Biochemist: The target is the bacterial acetolactate synthase small subunit: MNQYQLSVNAHYRPEILERILRVVRHRGFRVNAMTMGQPAEADAISIEMTVSSLRSVELLSVQLTKLMDVTSVQVK

The starting antibody Fv is: VH: QVQLVQSGAEVKKPGSSVKVSCKASGGTFSRYAIHWVRQAPGQGLEWIGRILLSNGLANYNQKFKGRATITADKSTSTAYMELSSLRSEDTAVYYCARGDFGKGGTSVYWGQGTLVTVSS VL: QIQLTQSPSSLSASVGDRVTITCSASSSIFFVYWYQQKPGKAPKAWIYHTSNLFSGVPSRFSGSGSGTDYTLTISSLQPEDFATYYCQQTNEFPVTFGGGTKVEIK

Computed backbone of the complex, before any changes:
Amino acid sequence: MNQYQLSVNAHYRPEILERILRVVRHRGFRVNAMTMGQPAEADAISIEMTVSSLRSVELLSVQLTKLMDVTSVQVK
Amino acid sequence: QVQLVQSGAEVKKPGSSVKVSCKASGGTFSRYAIHWVRQAPGQGLEWIGRILLSNGLANYNQKFKGRATITADKSTSTAYMELSSLRSEDTAVYYCARGDFGKGGTSVYWGQGTLVTVSS
Amino acid sequence: QIQLTQSPSSLSASVGDRVTITCSASSSIFFVYWYQQKPGKAPKAWIYHTSNLFSGVPSRFSGSGSGTDYTLTISSLQPEDFATYYCQQTNEFPVTFGGGTKVEIK
């Protein structure tokens, strides 16, 4: 079981957090910790999360990139 | 402030490839996608695809998948769009564009455009 | 994919006229963006999230709509408003634009 740190930036929509977390869950990742904030720009969100899985985090990055509102995905 | 500067106009033969560059300056770029949009003469706007500068991953309009390749170099804040197997129908102005967090979207800042002419 | 149909494709109007441009989506979306483009120039971001003006856009412009039906209105047309206007959806990939509405001043 490996643990990863992810940084995700997205344009804000009411449902964007749910969409991101659904991708994480659907790809078999457990969210161990998460913080969400707004950067200086309104209508944007920044999510820092710690996730764990036996699966490839690169596959998770590919799937998060398929969300139209996501503008960055960084594995730390 | 934010500027997107594209490479110059190109004239190409059918069957060849073109690679257009888009250098971004004046902002924080690792948090944004760069989008590519084209406009044939007298026609509307057509989205080609985008790339996330953070991870180098791209999404394509299915119409161009297989012919379009979008890449980026983070160290120079430059995105590239390469279109292969060119046809006369690919004659267009090619734009890069970037959104803005506060207002969302894909295309708040636009490059000046790159005319690609495909002729025999 | 979501198709956007703009109407009319072109129009001609006098200075001072009220002009309305429609954008109809093939399925429900949350909002549209509008762009103004003058000949030989890149498009300019004009309206975001259906109804919000970008900085520098004159207050005679307004946007409205929901679901599948959206409009851009110019309350009193000015000579500098000669341009083509495009709507755009970003609800899903592929990103799509309307076919454009060319506004000509008589």

Structural biologist: All structures and binding changes here are computed, reflecting how a model rates each variant's interface, rather than measured.

Biochemist: Numbering each chain sequentially, how does the mutant with heavy Arg31Phe and Gly104Asn fare?

Structural biologist: It comes out behind the starting design, our parent, in the prediction. Heavy Arg31 has a backbone hydrogen bond to target Thr71, and heavy Gly104 grazes target His11. The mutant cannot be placed reliably, so its contacts are unknown.

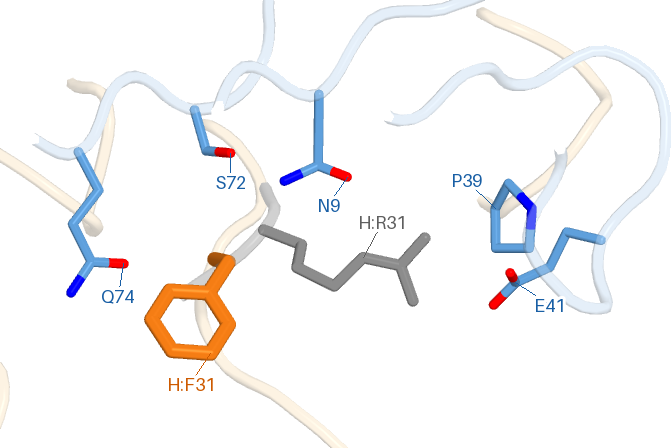
Heavy Arg31Phe overlaid on the parent's pose, old side chain gray and new orange, with target Asn9, Glu41 and Ser72 in blue. Only one of the repeated predictions is pictured each time, with dashes for its possible hydrogen bonds; some don't hold up in repeat predictions, and the text doesn't count them.

Biochemist: What about heavy Arg50Tyr with Gly105Thr?

Structural biologist: That falls far behind. In the parent, heavy Arg50 hydrogen-bonds to the target backbone at Thr65, Leu67, Met68 and Val70. Tyrosine probably cannot reproduce that network, but the new pose is uncertain, and heavy Gly105's backbone bond to target His11 may also suffer.

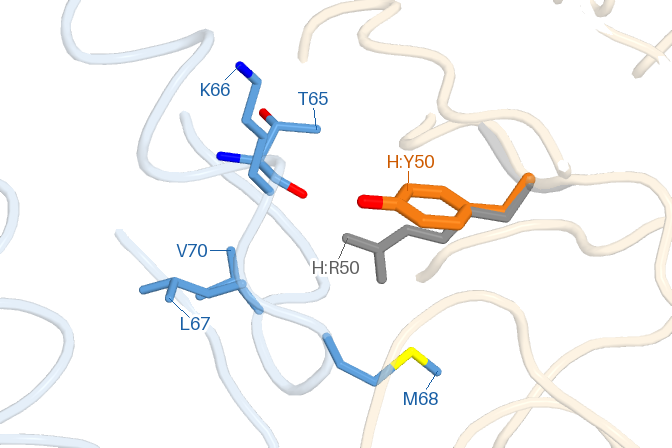
Heavy Arg50Tyr on the parent's pose, with target Thr65, Leu67, Met68 and Val70.

Biochemist: And heavy Leu52Gly, Ser54Asn and Gly102Arg?

Structural biologist: Far behind, with no dependable pose. Heavy Leu52 normally rests against target Thr65 and Thr71, packing that glycine cannot supply. Heavy Ser54's hydrogen bond to the backbone of target Val73 is also at risk.

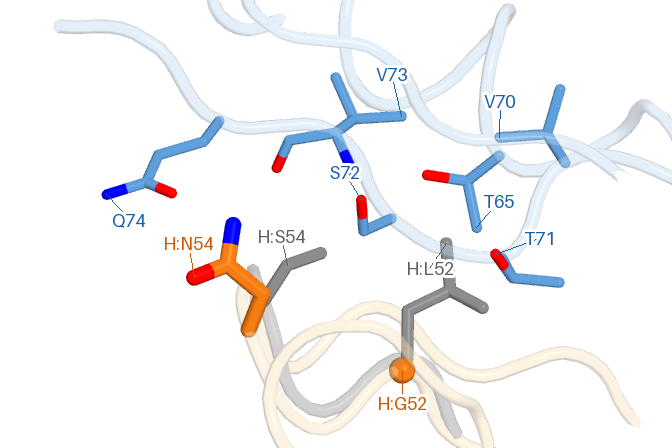
Heavy Ser54Asn and Leu52Gly on the parent's pose, with target Thr65, Thr71 and Val73.

Biochemist: How about heavy Leu52Trp, Asn59Tyr and Gly104Thr?

Structural biologist: The prediction puts it far behind. Each edit adds bulk, including where heavy Leu52 already meets the target threonines. Crowding is plausible, though the structure is too uncertain to show it.

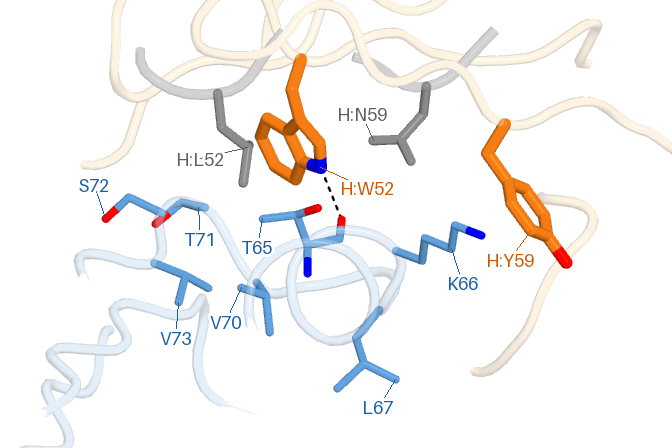
Heavy Leu52Trp and Asn59Tyr, with target Thr65, Lys66 and Thr71.

Biochemist: Heavy Ser54Phe with Phe101His?

Structural biologist: This mutant trails far behind, its placement unresolved. It gives up heavy Ser54's hydroxyl and puts a more polar ring where heavy Phe101 lies against target Asn9, His11, Glu41 and Ala44. Either could matter.

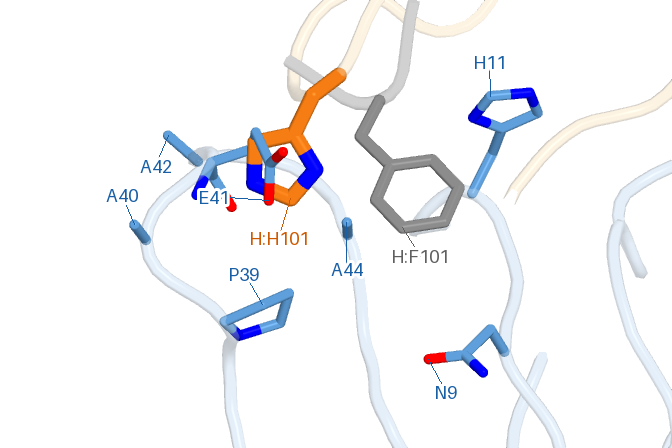
Heavy Phe101His on the parent's pose, with target Asn9, His11, Glu41 and Ala44.

Biochemist: What do heavy Asn59Pro and Gly102Ser do?

Structural biologist: They leave it far behind. Heavy Asn59 only brushes target Thr65 and Lys66, and heavy Gly102 skims target Glu41 to Asp43. Those contacts explain little; without a trustworthy pose, restricted backbone geometry is just a guess.

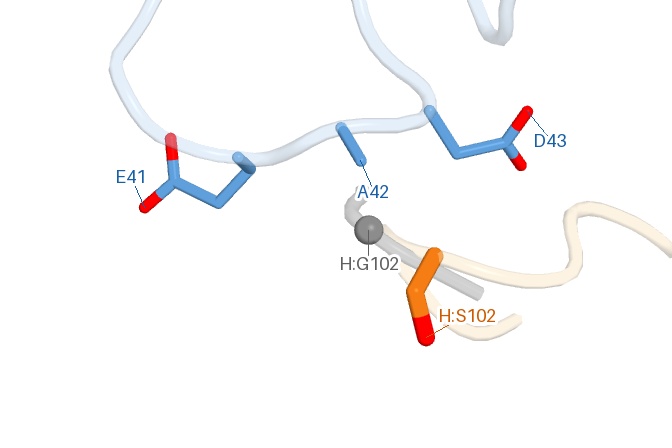
Heavy Gly102Ser, with target Glu41, Ala42 and Asp43.

Biochemist: And heavy Ser54Asn with Asp100Lys?

Structural biologist: Far behind in the prediction, and not confidently placed. Asparagine may fit poorly in serine's spot against target Ser72, while lysine reverses a charge at the fringe of target His11.

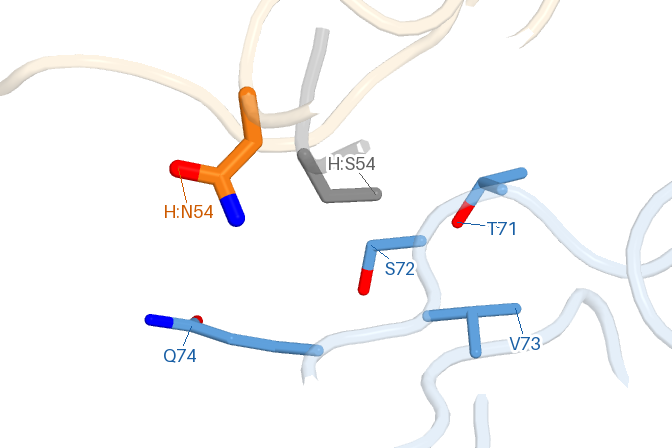
Heavy Ser54Asn on the parent's pose, with target Ser72 and Val73.

Biochemist: Take heavy Ser54Tyr and Phe101Trp, plus light Phe93Ile.

Structural biologist: That lands far behind. Both heavy edits enlarge contacting side chains, and the light edit removes a ring lying against target Lys66 and Met68. No reliable pose shows what replaces those contacts.

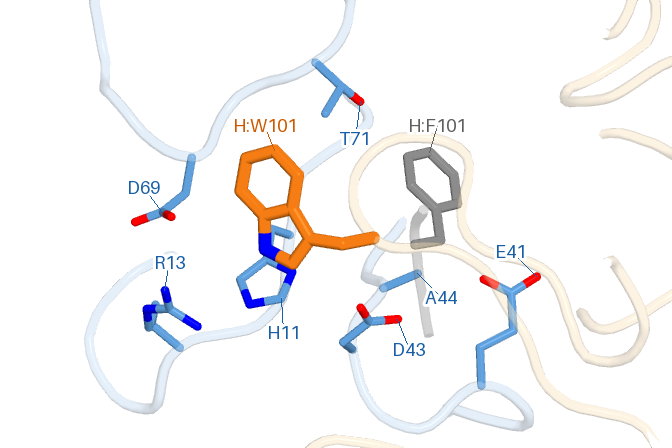
Heavy Phe101Trp, with target His11, Glu41 and Ala44.

Biochemist: What of heavy Phe101Leu with light Thr90Gly and Phe93Thr?

Structural biologist: It comes out behind. Light Thr90 and Phe93 both press against target Met68 in the parent. Smaller residues might leave that hydrophobic side chain less covered, although the mutant's arrangement is unclear.

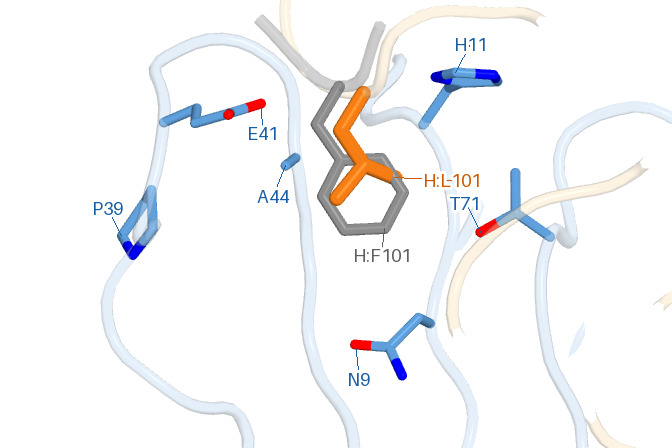
Heavy Phe101Leu, with target Asn9, His11 and Glu41.

Biochemist: Heavy Arg31Glu and Leu52Lys?

Structural biologist: Far behind, without a settled pose. Besides reversing heavy Arg31's charge, this puts lysine where leucine sits against target Thr65 and Thr71, and burying a charge there could be costly.

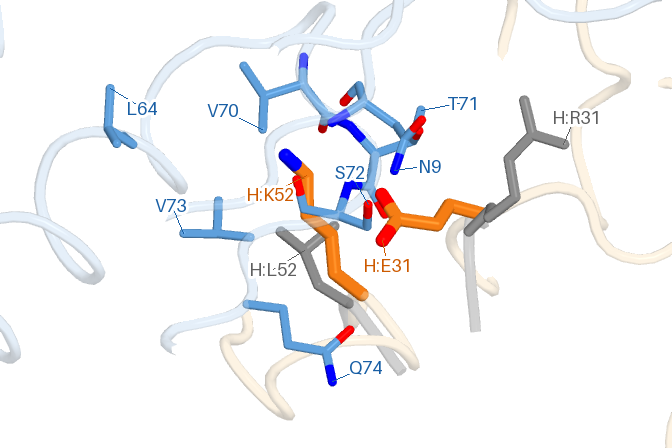
Heavy Leu52Lys and Arg31Glu on the parent's pose, with target Asn9, Thr71 and Val73.

Biochemist: How do heavy Arg31Gly, Ser54Thr and Asn55Asp compare?

Structural biologist: They finish far behind the parent. The original residues make hydrogen bonds with target Thr71, Val73 and Thr65, respectively. Aspartate lacks asparagine's side-chain donor, which might matter, but the new contacts cannot be read.

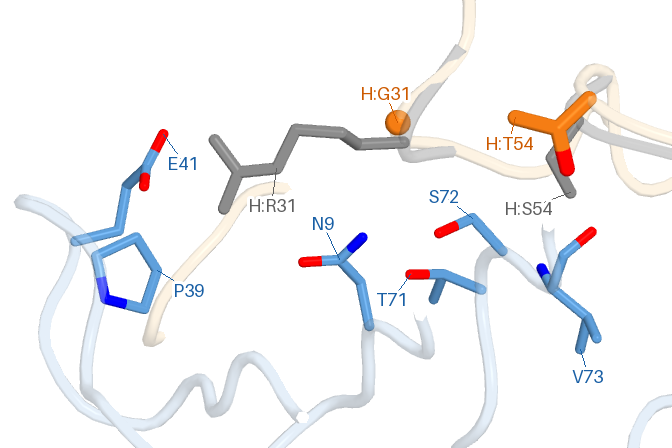
Heavy Arg31Gly and Ser54Thr on the parent's pose, with target Thr71, Ser72 and Val73.

Biochemist: And heavy Leu57Lys and Phe101Trp with light Phe31Trp?

Structural biologist: The prediction leaves it far behind, with doubtful geometry. Heavy Leu57 leans on Val62 and Thr65 of a target helix, and light Phe31 on target Arg13. Added charge or larger rings could disturb the fit.

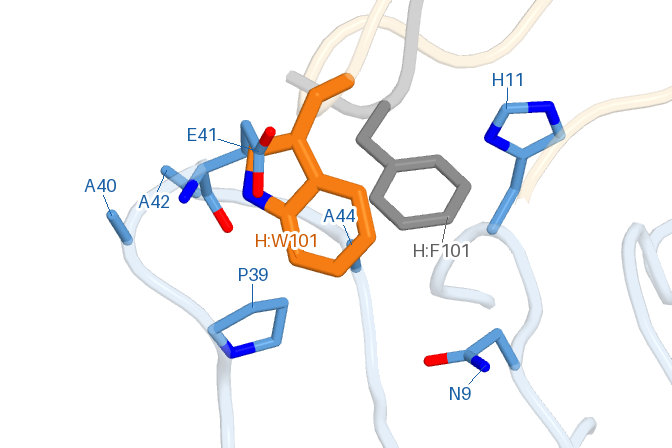
Heavy Phe101Trp on the parent's pose, with target Asn9, His11 and Glu41.

Biochemist: What about heavy Tyr32Leu with Gly105Glu?

Structural biologist: Behind the parent. Heavy Tyr32 scarcely reaches target Glu41 and Thr71, whereas heavy Gly105 has that backbone bond to target His11. A side chain might distort the loop, though no firm pose confirms it.

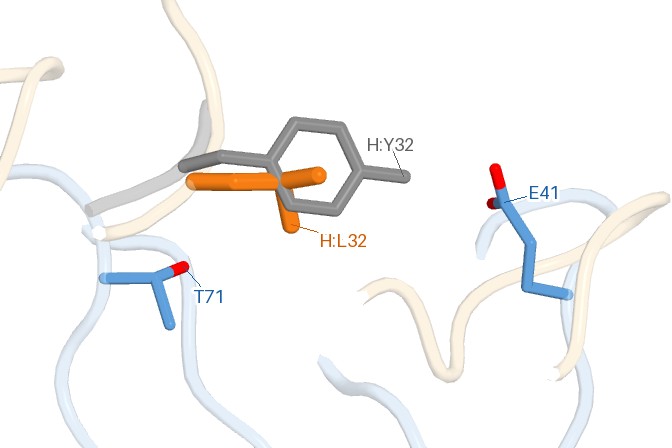
Heavy Tyr32Leu on the parent's pose, with target Glu41 and Thr71.

Biochemist: Heavy Leu57Asp, Gly105Asp and Thr106Glu?

Structural biologist: This one drops far behind and has no clear placement. Aspartate seems a poor substitute for leucine against target Val62, and extra acids may clash with a site already containing target Glu41, Asp43 and Asp69.

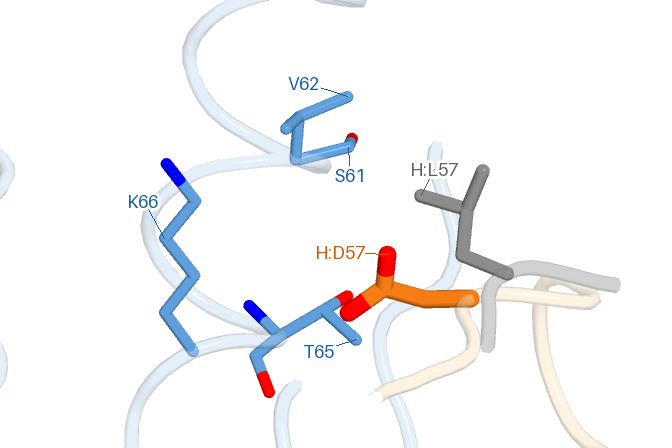
Heavy Leu57Asp on the parent's pose, with target Val62 and Thr65.

Biochemist: How about heavy Gly102Val with light Asn91Ser and Val95Ile?

Structural biologist: Far behind, so the starting design remains the parent. Light Val95 packs against target Met68, while the other positions make only glancing contact. With the new pose uncertain, the contacts offer no clear cause.

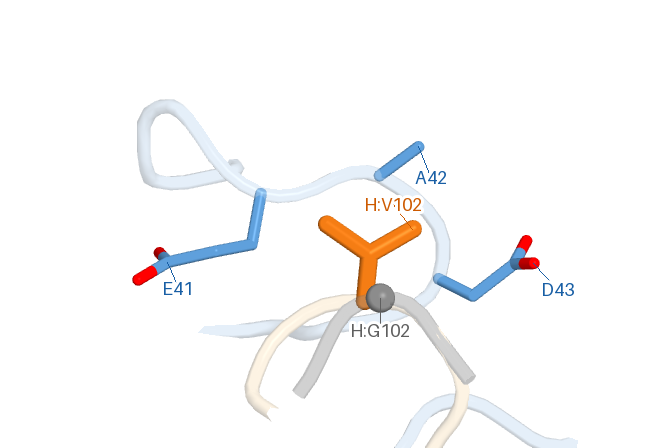
Heavy Gly102Val on the parent's pose, with target Glu41, Ala42 and Asp43.

Biochemist: And light Phe31Tyr with Asn91Tyr?

Structural biologist: It comes out far ahead in the prediction and becomes the parent, carrying both edits. Light Tyr31 keeps the packing against target Arg13. Light Tyr91 grazes that arginine, as asparagine does, but also brushes target Glu15, Arg19 and Met68. Elsewhere, heavy Leu52 gains packing against target Ser72. Broader coverage may help, but these modest changes hardly explain so large a gain, and neither edit can be credited alone.

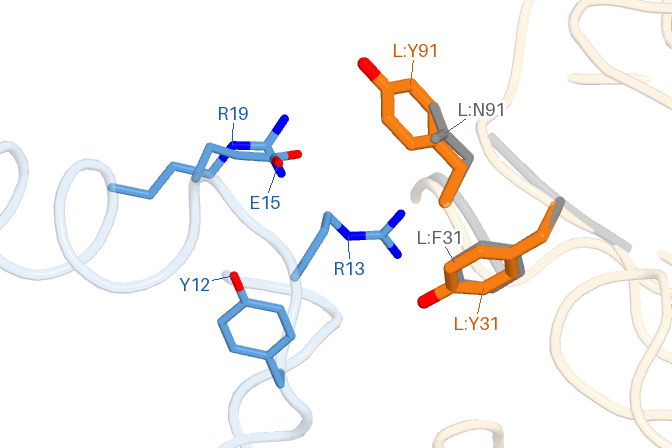
Light Asn91Tyr and Phe31Tyr, with target Arg13, Glu15 and Arg19.

Biochemist: What about heavy Gly104Tyr with light Phe30Tyr and Tyr91Asp?

Structural biologist: This mutant moves ahead, and all three edits pass into the parent. Light Asp91 forms a salt bridge with target Arg13, light Tyr30 packs against target Pro14 instead of Arg13, and heavy Tyr104 just skims target His11 and Asp43.

Light His49 now packs against and hydrogen-bonds to target His11, and light Thr90 adds a hydrogen bond to target Arg13, while heavy Phe101 loses its packing with target Ala44. Pairing the arginine's charge plausibly helps, though that edit is not isolated.

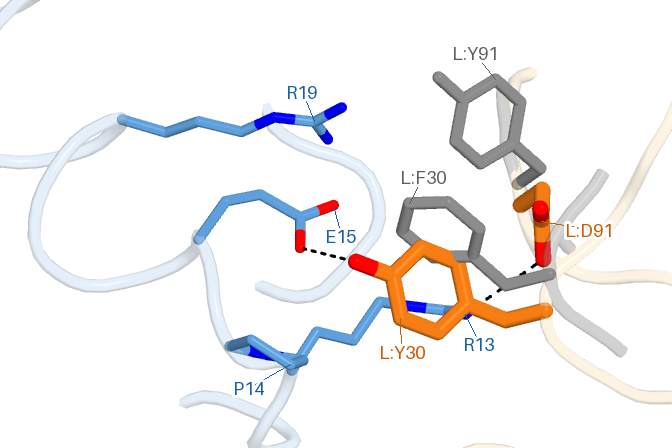
Light Phe30Tyr and Tyr91Asp, with target Arg13 and Pro14.

Biochemist: And heavy Ala33Thr and Asn55Arg with light Glu92Lys?

Structural biologist: Far behind, so the parent stays. Heavy Thr33 packs against target Thr71, which alanine hardly reaches. Heavy Arg55 trades the hydrogen bond to target Thr65 for a salt bridge with target Glu58 and packing against Val73. Light Lys92, like the glutamate, only grazes target Met68. Heavy Arg31 also loses its backbone bond to target Thr71, so the lost hydrogen bonds may outweigh the additions.

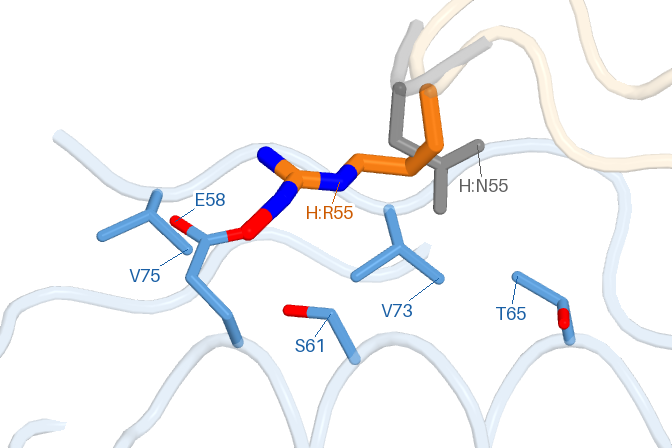
Heavy Asn55Arg, with target Glu58, Thr65 and Val73.

Biochemist: Which design ranks highest overall?

Structural biologist: The one with heavy Gly104Tyr and light Phe30Tyr, Phe31Tyr and Asn91Asp, far ahead of the start in the prediction and with a confidently modelled interface. Its sequence is: VH: QVQLVQSGAEVKKPGSSVKVSCKASGGTFSRYAIHWVRQAPGQGLEWIGRILLSNGLANYNQKFKGRATITADKSTSTAYMELSSLRSEDTAVYYCARGDFGKYGTSVYWGQGTLVTVSS VL: QIQLTQSPSSLSASVGDRVTITCSASSSIYYVYWYQQKPGKAPKAWIYHTSNLFSGVPSRFSGSGSGTDYTLTISSLQPEDFATYYCQQTDEFPVTFGGGTKVEIK

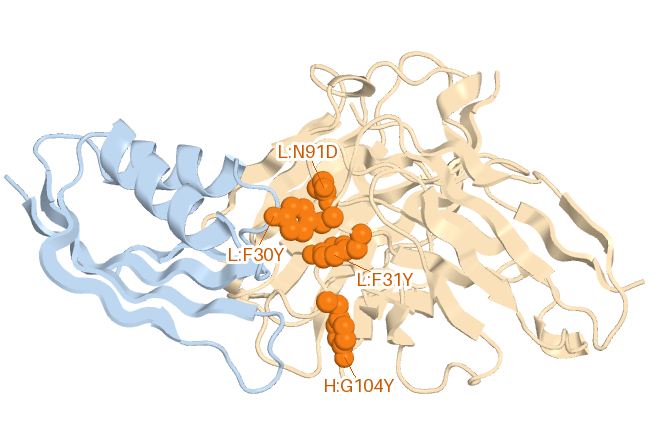
The whole final complex, target pale blue and binder pale orange, with side chains that differ from the start as orange spheres.

Biochemist: So what does this target want from a binder?

Structural biologist: On the heavy chain, the predictions favor Arg50 donating hydrogen bonds to the target backbone between Thr65 and Val70, with aliphatic Leu52 and Leu57 around target Thr65. Compact, polar heavy Ser54 and Asn55 bond to target Val73 and Thr65. Backbone bonds link heavy Arg31 to target Thr71, and heavy Gly102 and Gly105 to target His11.

On the light chain, they favor Thr90 and hydrophobic Phe93 and Val95 around target Met68, and aromatic Tyr30 against target Pro14. Target Arg13 takes an acid at light 91 and a ring at light 31, where tyrosine also joins light His49 in hydrogen-bonding to target His11.

They disfavor mutants that put charges in place of those heavy leucines, enlarge heavy Ser54, Gly102 or Gly105, or replace heavy Arg50 or Phe101, although Phe101 is not a main contact in the final model. Because every mutant combines edits, these preferences are inferences, and a new salt bridge does not guarantee better predicted binding.